Engineer: The target is arsenate reductase from Pseudomonadota, and the binder is a nanobody, with residues numbered sequentially along each chain shown.

Target sequence: MIVVHHNPNCGTSRNVVAILRAAGYEPEIIDYITEGWTRPQLLGLLAAANLTPREALRTTKSPAKELGLLEDSVSEDEIFKQMLEHPVLVNRPLVCSPNGVKLCRPSEAVLNMIDNHPPENFRKEDGEPLNLTK

Starting nanobody: QVQLVESGGGLVQPGGSLRLSCAASGFTFSDHVMTWVRQAPGKGPEWIAVIYPNGTTLRTDSTKGRFTISRDNAKNTLYLQMTSLKPEDTALYYCAKVLGVIGFLKYRGPGTQVTVSS

Where on the target does it sit?

Analyst: The site runs from helical residues, including Arg39, Leu43, Gly44, Ala47 and Ala48, into a loop formed by Asn50, Leu51 and Thr52. Target Pro53, Glu76, Asp77, Cys96 and Val101 also belong to it. All the structures and binding changes here are computed, not measured.

Engineer: What happens when binder Thr56, in CDR2, is swapped to His?

Analyst: Predicted affinity decreases sharply. Thr56 rests against target Thr52 and Glu76, whereas the His candidate cannot be placed reliably. An imidazole ring may be too bulky for a spot that holds a small threonine. Thr56 stays.

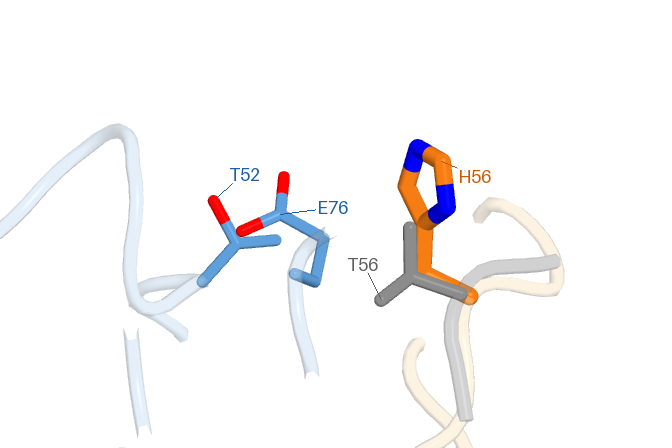
Thr56 to His beside target Thr52 and Glu76, with the old side chain gray, the new one orange and target residues blue. The close-ups each come from a single predicted structure, whose polar contacts are dashed; the text counts only contacts that most of the models share.

Engineer: What about two swaps in the binder's CDR3, Val101 to Gly and Ile102 to Gly?

Analyst: The modelled interaction is essentially unchanged. Binder position 101 only grazes the target's own Val101, before and after, and position 102 has no consistent partner either way. These side chains seem to contribute little here, and the starting design stands.

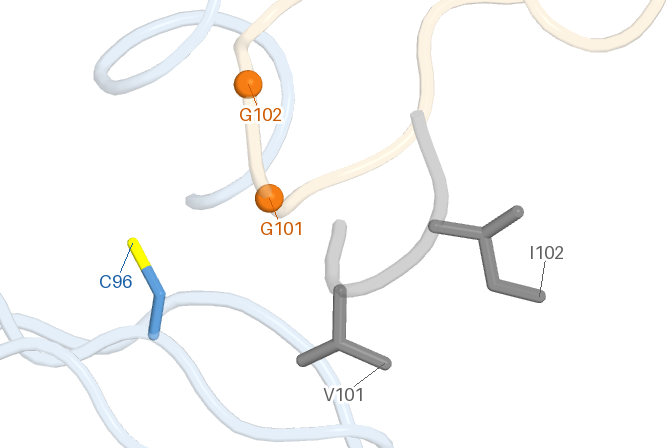
Val101 to Gly and Ile102 to Gly near target Cys96, with the old binder laid onto the new pose.

Engineer: And Tyr52 to Gln with Leu58 to Met, both in CDR2?

Analyst: That candidate is a much poorer predicted binder, so neither swap is kept. Tyr52 lies along target Asn50, Leu51 and Thr52 and hydrogen-bonds to the Leu51 backbone. Leu58 meets target Leu43, Pro53, Glu76, Asp77 and Phe80. The replacements yield no dependable structure. More flexible chains may fill these spaces less well, but their effects cannot be separated.

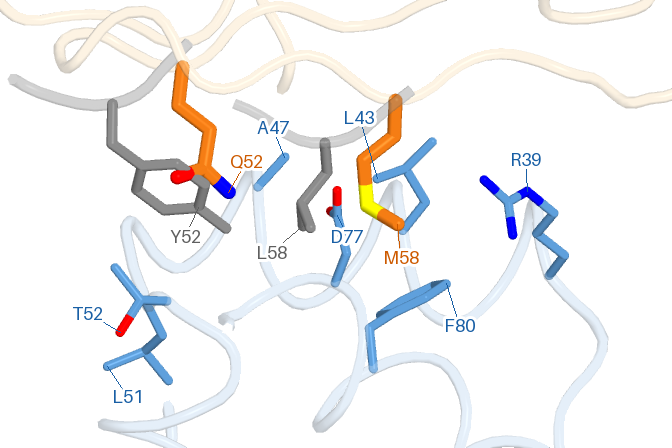
Tyr52 to Gln and Leu58 to Met, with target residues including Leu43, Leu51, Thr52 and Phe80.

Engineer: How does binder Tyr52 to Lys fare alone?

Analyst: It is computed to be strongly unfavorable and is dropped. The nanobody's position becomes uncertain, leaving no new contacts to read. Lysine probably gives up the ring's broad contact with the target loop while bringing a charge against uncharged residues.

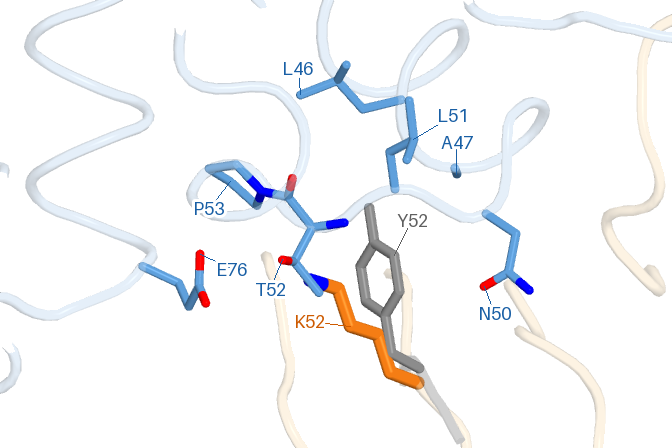
Tyr52 to Lys laid onto the earlier pose, with target residues including Asn50, Leu51 and Thr52.

Engineer: Suppose the swaps are Pro53 to Val in CDR2 and Ile102 to Leu in CDR3.

Analyst: The modelled interface improves, and both enter the best design so far. Binder Pro53 only brushes target Asn50, while valine settles against it. Position 102 has no lasting contact before or after. Replacing proline also frees a backbone NH, so position 53 is a plausible source of the gain, though the pair does not isolate it.

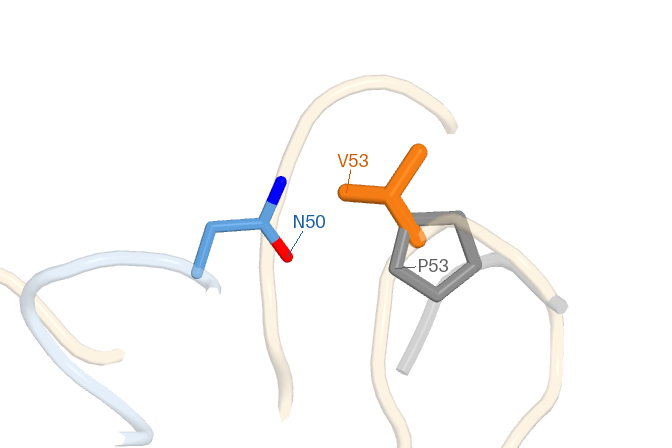
Pro53 to Val beside target Asn50.

Engineer: On that background, what does Val98 to Ile in CDR3 do?

Analyst: The modelled interaction gets weaker, so Val98 remains. Both side chains sit on target Ala47 and Ala48. Elsewhere, binder Trp47 gains contact with target Gly44, but binder Arg59 loses a salt bridge to target Asp77. The extra carbon may nudge the nanobody out of its close fit on the helix.

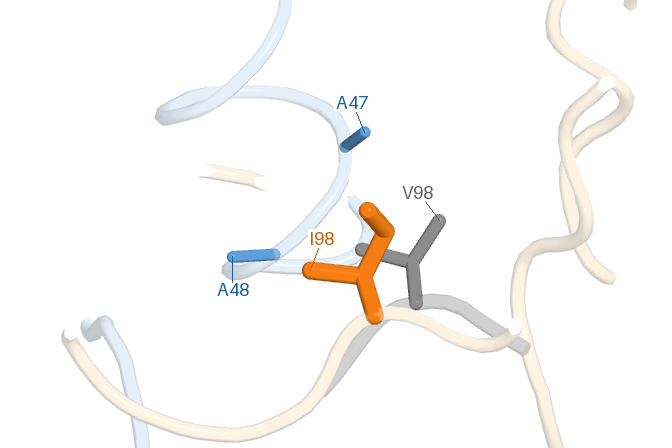
Val98 to Ile against target Ala47 and Ala48.

Engineer: What about Tyr52 to Leu in CDR2 with Phe104 to Gln in CDR3?

Analyst: Predicted affinity increases, and both swaps are carried forward. Leu52 still covers target Asn50, Leu51 and Thr52, but lacks the tyrosine's hydrogen bond and its contacts with Leu46 and Ala47. Binder Leu58 also loses target Asp77 and Phe80, while binder Trp47 gains target Gly44. Neither residue at 104 engages the target steadily. These contacts do not readily explain the gain, though a compact hydrophobic side chain may suit the loop.

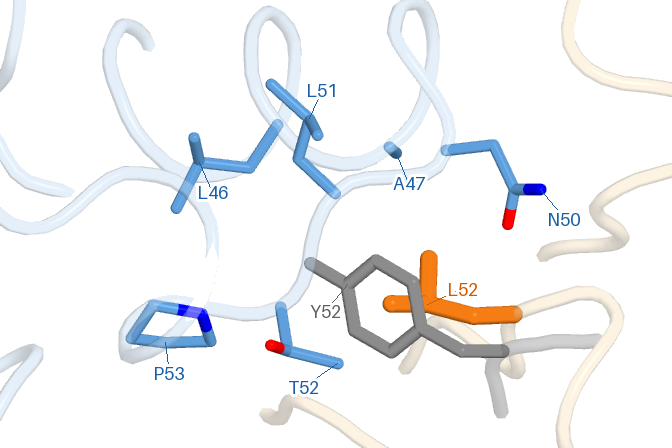
Tyr52 to Leu among target Leu46, Ala47, Asn50, Leu51, Thr52 and Pro53.

Engineer: And if that Leu52 goes to Lys, with Gly100 to Leu in CDR3?

Analyst: The modelled interface deteriorates severely, and the candidate is set aside. Leu52 fits against the target loop, and binder Gly100 skims target Ala48, Gly100 and Val101. After the swaps, no trustworthy placement emerges. This echoes the earlier lysine at 52, although bulk at 100 could also contribute.

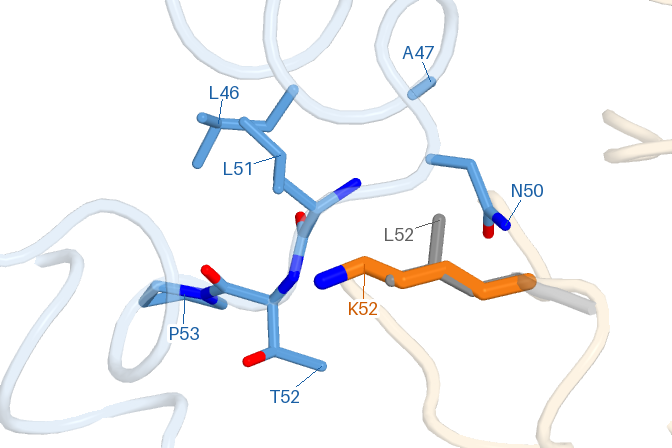
Leu52 to Lys laid onto the earlier pose, with target residues including Asn50, Leu51 and Thr52.

Engineer: How about the binder neighbors together, Leu52 to Gln and Val53 to Gln?

Analyst: Predicted affinity decreases steeply, so both residues stay. Alongside Leu52's loop contacts, Val53 leans on target Asn50 and hydrogen-bonds to it through the backbone. The glutamine candidate has no well-defined binding position. This loop seems to prefer hydrophobic partners despite its own polar side chains.

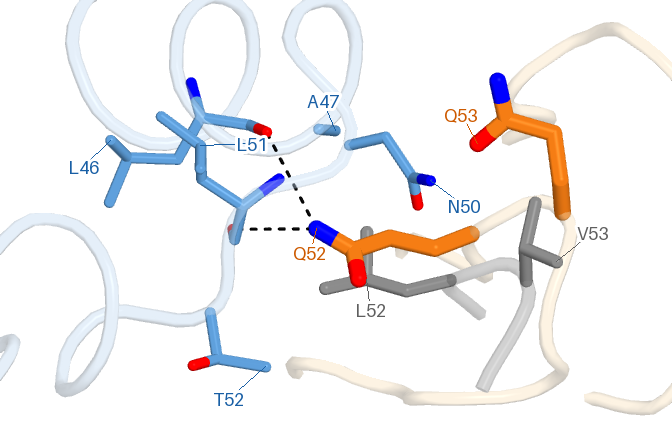
Leu52 to Gln and Val53 to Gln by target Leu46, Ala47, Asn50, Leu51 and Thr52.

Engineer: What comes of Thr56 to Arg with Leu58 to Phe in CDR2?

Analyst: The pair is computed to be highly unfavorable and is not kept. Thr56 contacts target Thr52 and Glu76, and Leu58 contacts target Leu43 and Pro53. Arginine could in principle pair with the glutamate, but the predicted complex is too uncertain to show that. Both replacements are larger, so crowding is a reasonable guess.

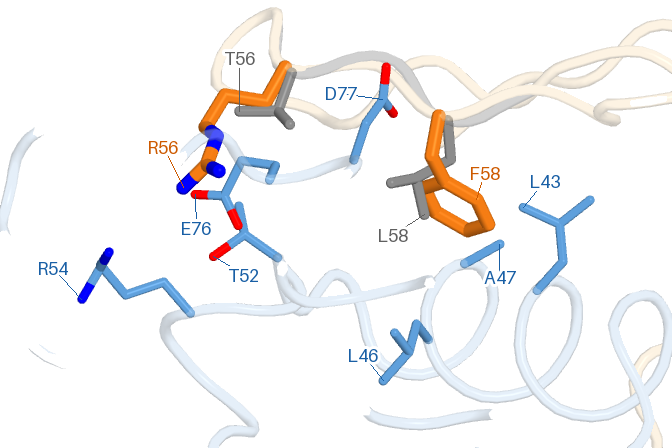
Thr56 to Arg and Leu58 to Phe laid onto the earlier pose, with target residues including Leu43, Thr52, Glu76 and Asp77.

Engineer: And Gln104 to Asp in CDR3?

Analyst: Predicted affinity holds about level. Neither side chain keeps a contact with the target, so the added negative charge probably has little to act on. The best design so far retains Gln104.

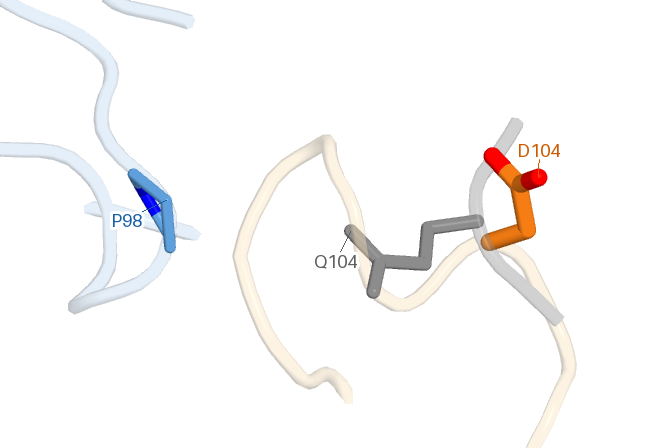
Gln104 to Asp, with target Pro98.

Engineer: What about Leu58 to Val in CDR2 with Leu102 to Asn in CDR3?

Analyst: The modelled interaction gets much weaker, and both leucines stay. Val58 still reaches target Leu43 and Pro53, but the nanobody shifts and its framework Asp61 loses target Arg39. Position 102 trades a faint contact with target Gly44 for faint ones with His5, Leu45 and Cys96. Either the shorter chain at 58 or the polar one at 102 could cause the shift.

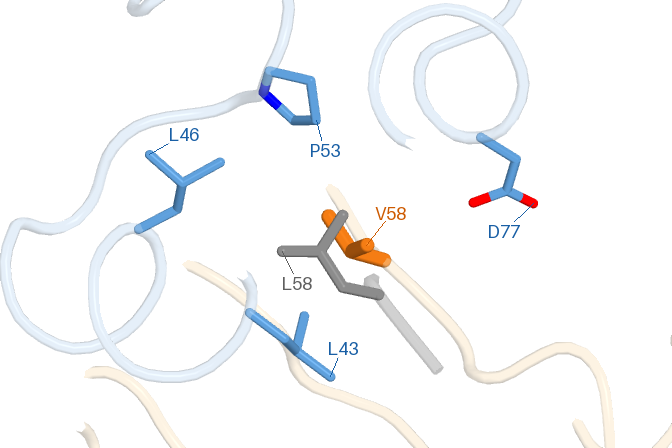
Leu58 to Val among target Leu43, Leu46, Pro53 and Asp77.

Engineer: How does Asn54 to His in CDR2 fare with Gly100 to Ile in CDR3?

Analyst: It gives a far poorer predicted binder and is left behind. Asn54 lightly touches target Thr52, and histidine adds glancing contacts with Asn50 and Glu55. Ile100 stays near target Ala48 but exchanges target Gly100 and Val101 for Ser97. Such marginal contacts do not explain the loss. CDR3 may need glycine's flexibility, but neither swap is isolated.

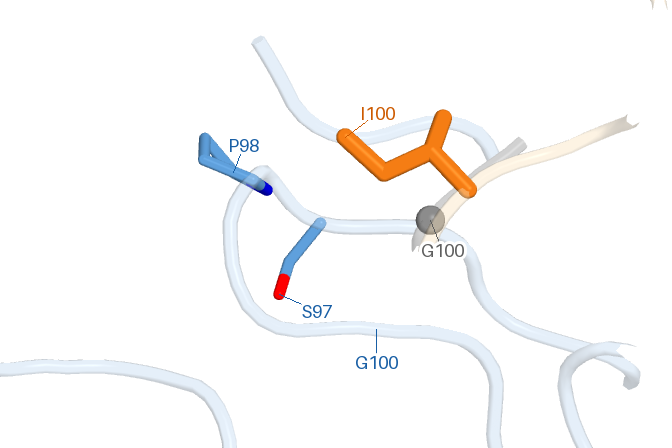
Gly100 to Ile near target Ser97, Pro98 and Gly100.

Engineer: What if Val98 to Ile comes with Leu99 to Arg in CDR3?

Analyst: The modelled interface deteriorates, so neither is adopted. Ile98 keeps target Ala48 but loses Ala47. Leu99 grazes target Pro98 and Asn99, and arginine grazes only Pro98. Binder Trp47 and Val50 also lose target Gly44 and Leu43, respectively. That again fits isoleucine disturbing the seating on the helix, though arginine may play a part.

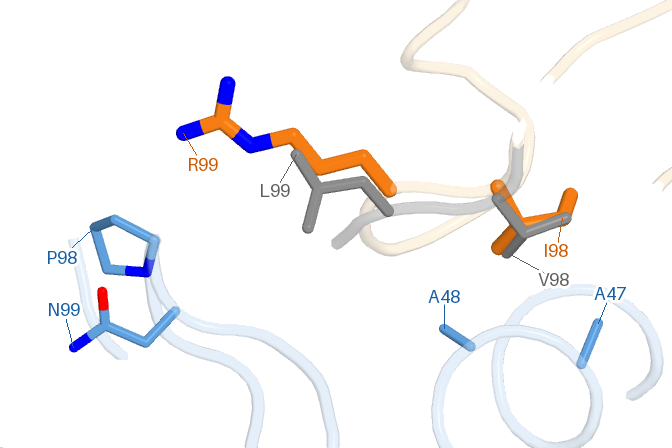
Val98 to Ile and Leu99 to Arg by target Ala47, Ala48, Pro98 and Asn99.

Engineer: And binder Leu99 to Thr by itself?

Analyst: The modelled interaction gets stronger, making this the best design so far. Leucine's slight contacts with target Pro98 and Asn99 disappear, and threonine forms no stable ones, so the contacts offer no explanation. A smaller, polar residue may suit the interface edge or the shape of CDR3.

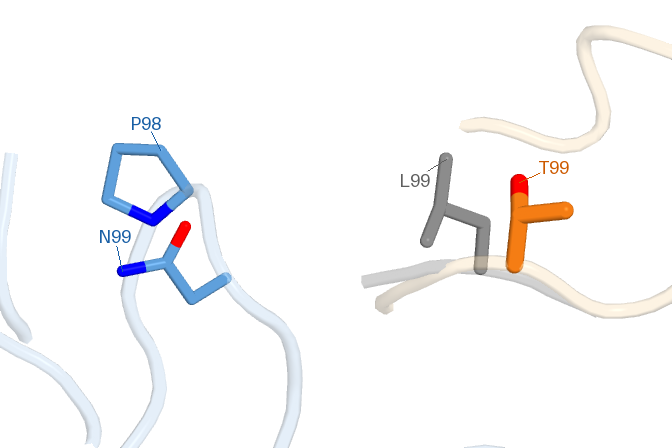
Leu99 to Thr near target Pro98 and Asn99.

Engineer: What does binder Gln104 to Phe do?

Analyst: Predicted affinity is about the same, and Gln104 stays. Neither residue has a persistent target partner. Since restoring phenylalanine matters so little, the earlier gain from changing positions 52 and 104 together probably comes from Leu52.

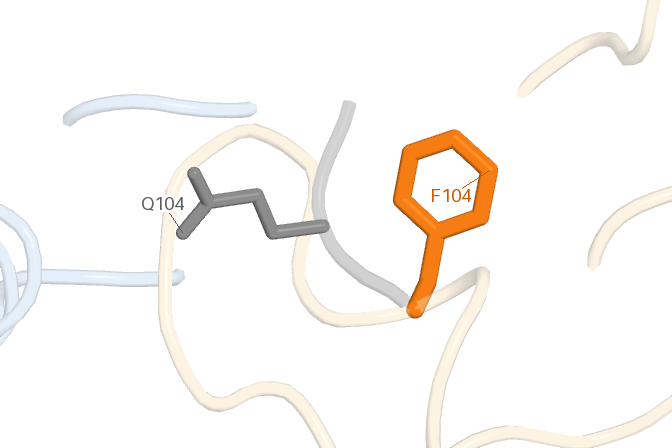
Gln104 to Phe, with the old binder laid onto the new pose and no target residue close enough to draw.

Engineer: Which design ranks highest overall?

Analyst: The one carrying Tyr52 to Leu, Pro53 to Val, Leu99 to Thr, Ile102 to Leu and Phe104 to Gln. It is a far better predicted binder than the start, with moderate confidence in its modelled interface.

Its sequence is: QVQLVESGGGLVQPGGSLRLSCAASGFTFSDHVMTWVRQAPGKGPEWIAVILVNGTTLRTDSTKGRFTISRDNAKNTLYLQMTSLKPEDTALYYCAKVTGVLGQLKYRGPGTQVTVSS

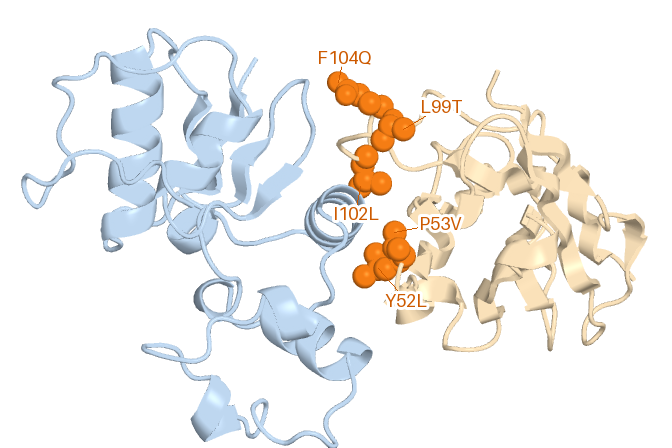
The whole final complex, with the target pale blue, the binder pale orange and side chains that differ from the start as orange spheres.

Engineer: So what does this target want from a binder?

Analyst: The predictions favor compact, mostly hydrophobic side chains fitted closely to its helix and the adjoining loop. Binder Val33, Val50 and Val98 cover the patch formed by target Leu43, Ala47 and Ala48, and binder Leu58 spans target Leu43 and Pro53. On the loop, they favor Leu52 and Val53 against target Asn50 through Thr52, with a small Thr56 beside target Thr52 and Glu76. The binder's Arg59 backbone and Asp61 hold target Arg39.

In CDR3, Val101 and Leu102 end up against target Cys96 and Gly44, although glycines at both positions are tolerated in the starting design. Threonine is preferred to leucine at binder position 99, and 104 accepts aromatic, polar or acidic residues.

The predictions disfavor lysine at binder position 52, histidine at 56 and even one extra carbon at 98. Glutamine at 52 or 53, arginine at 56, replacements for Leu58 and bulk at Gly100 also look risky, though that evidence comes only from paired swaps.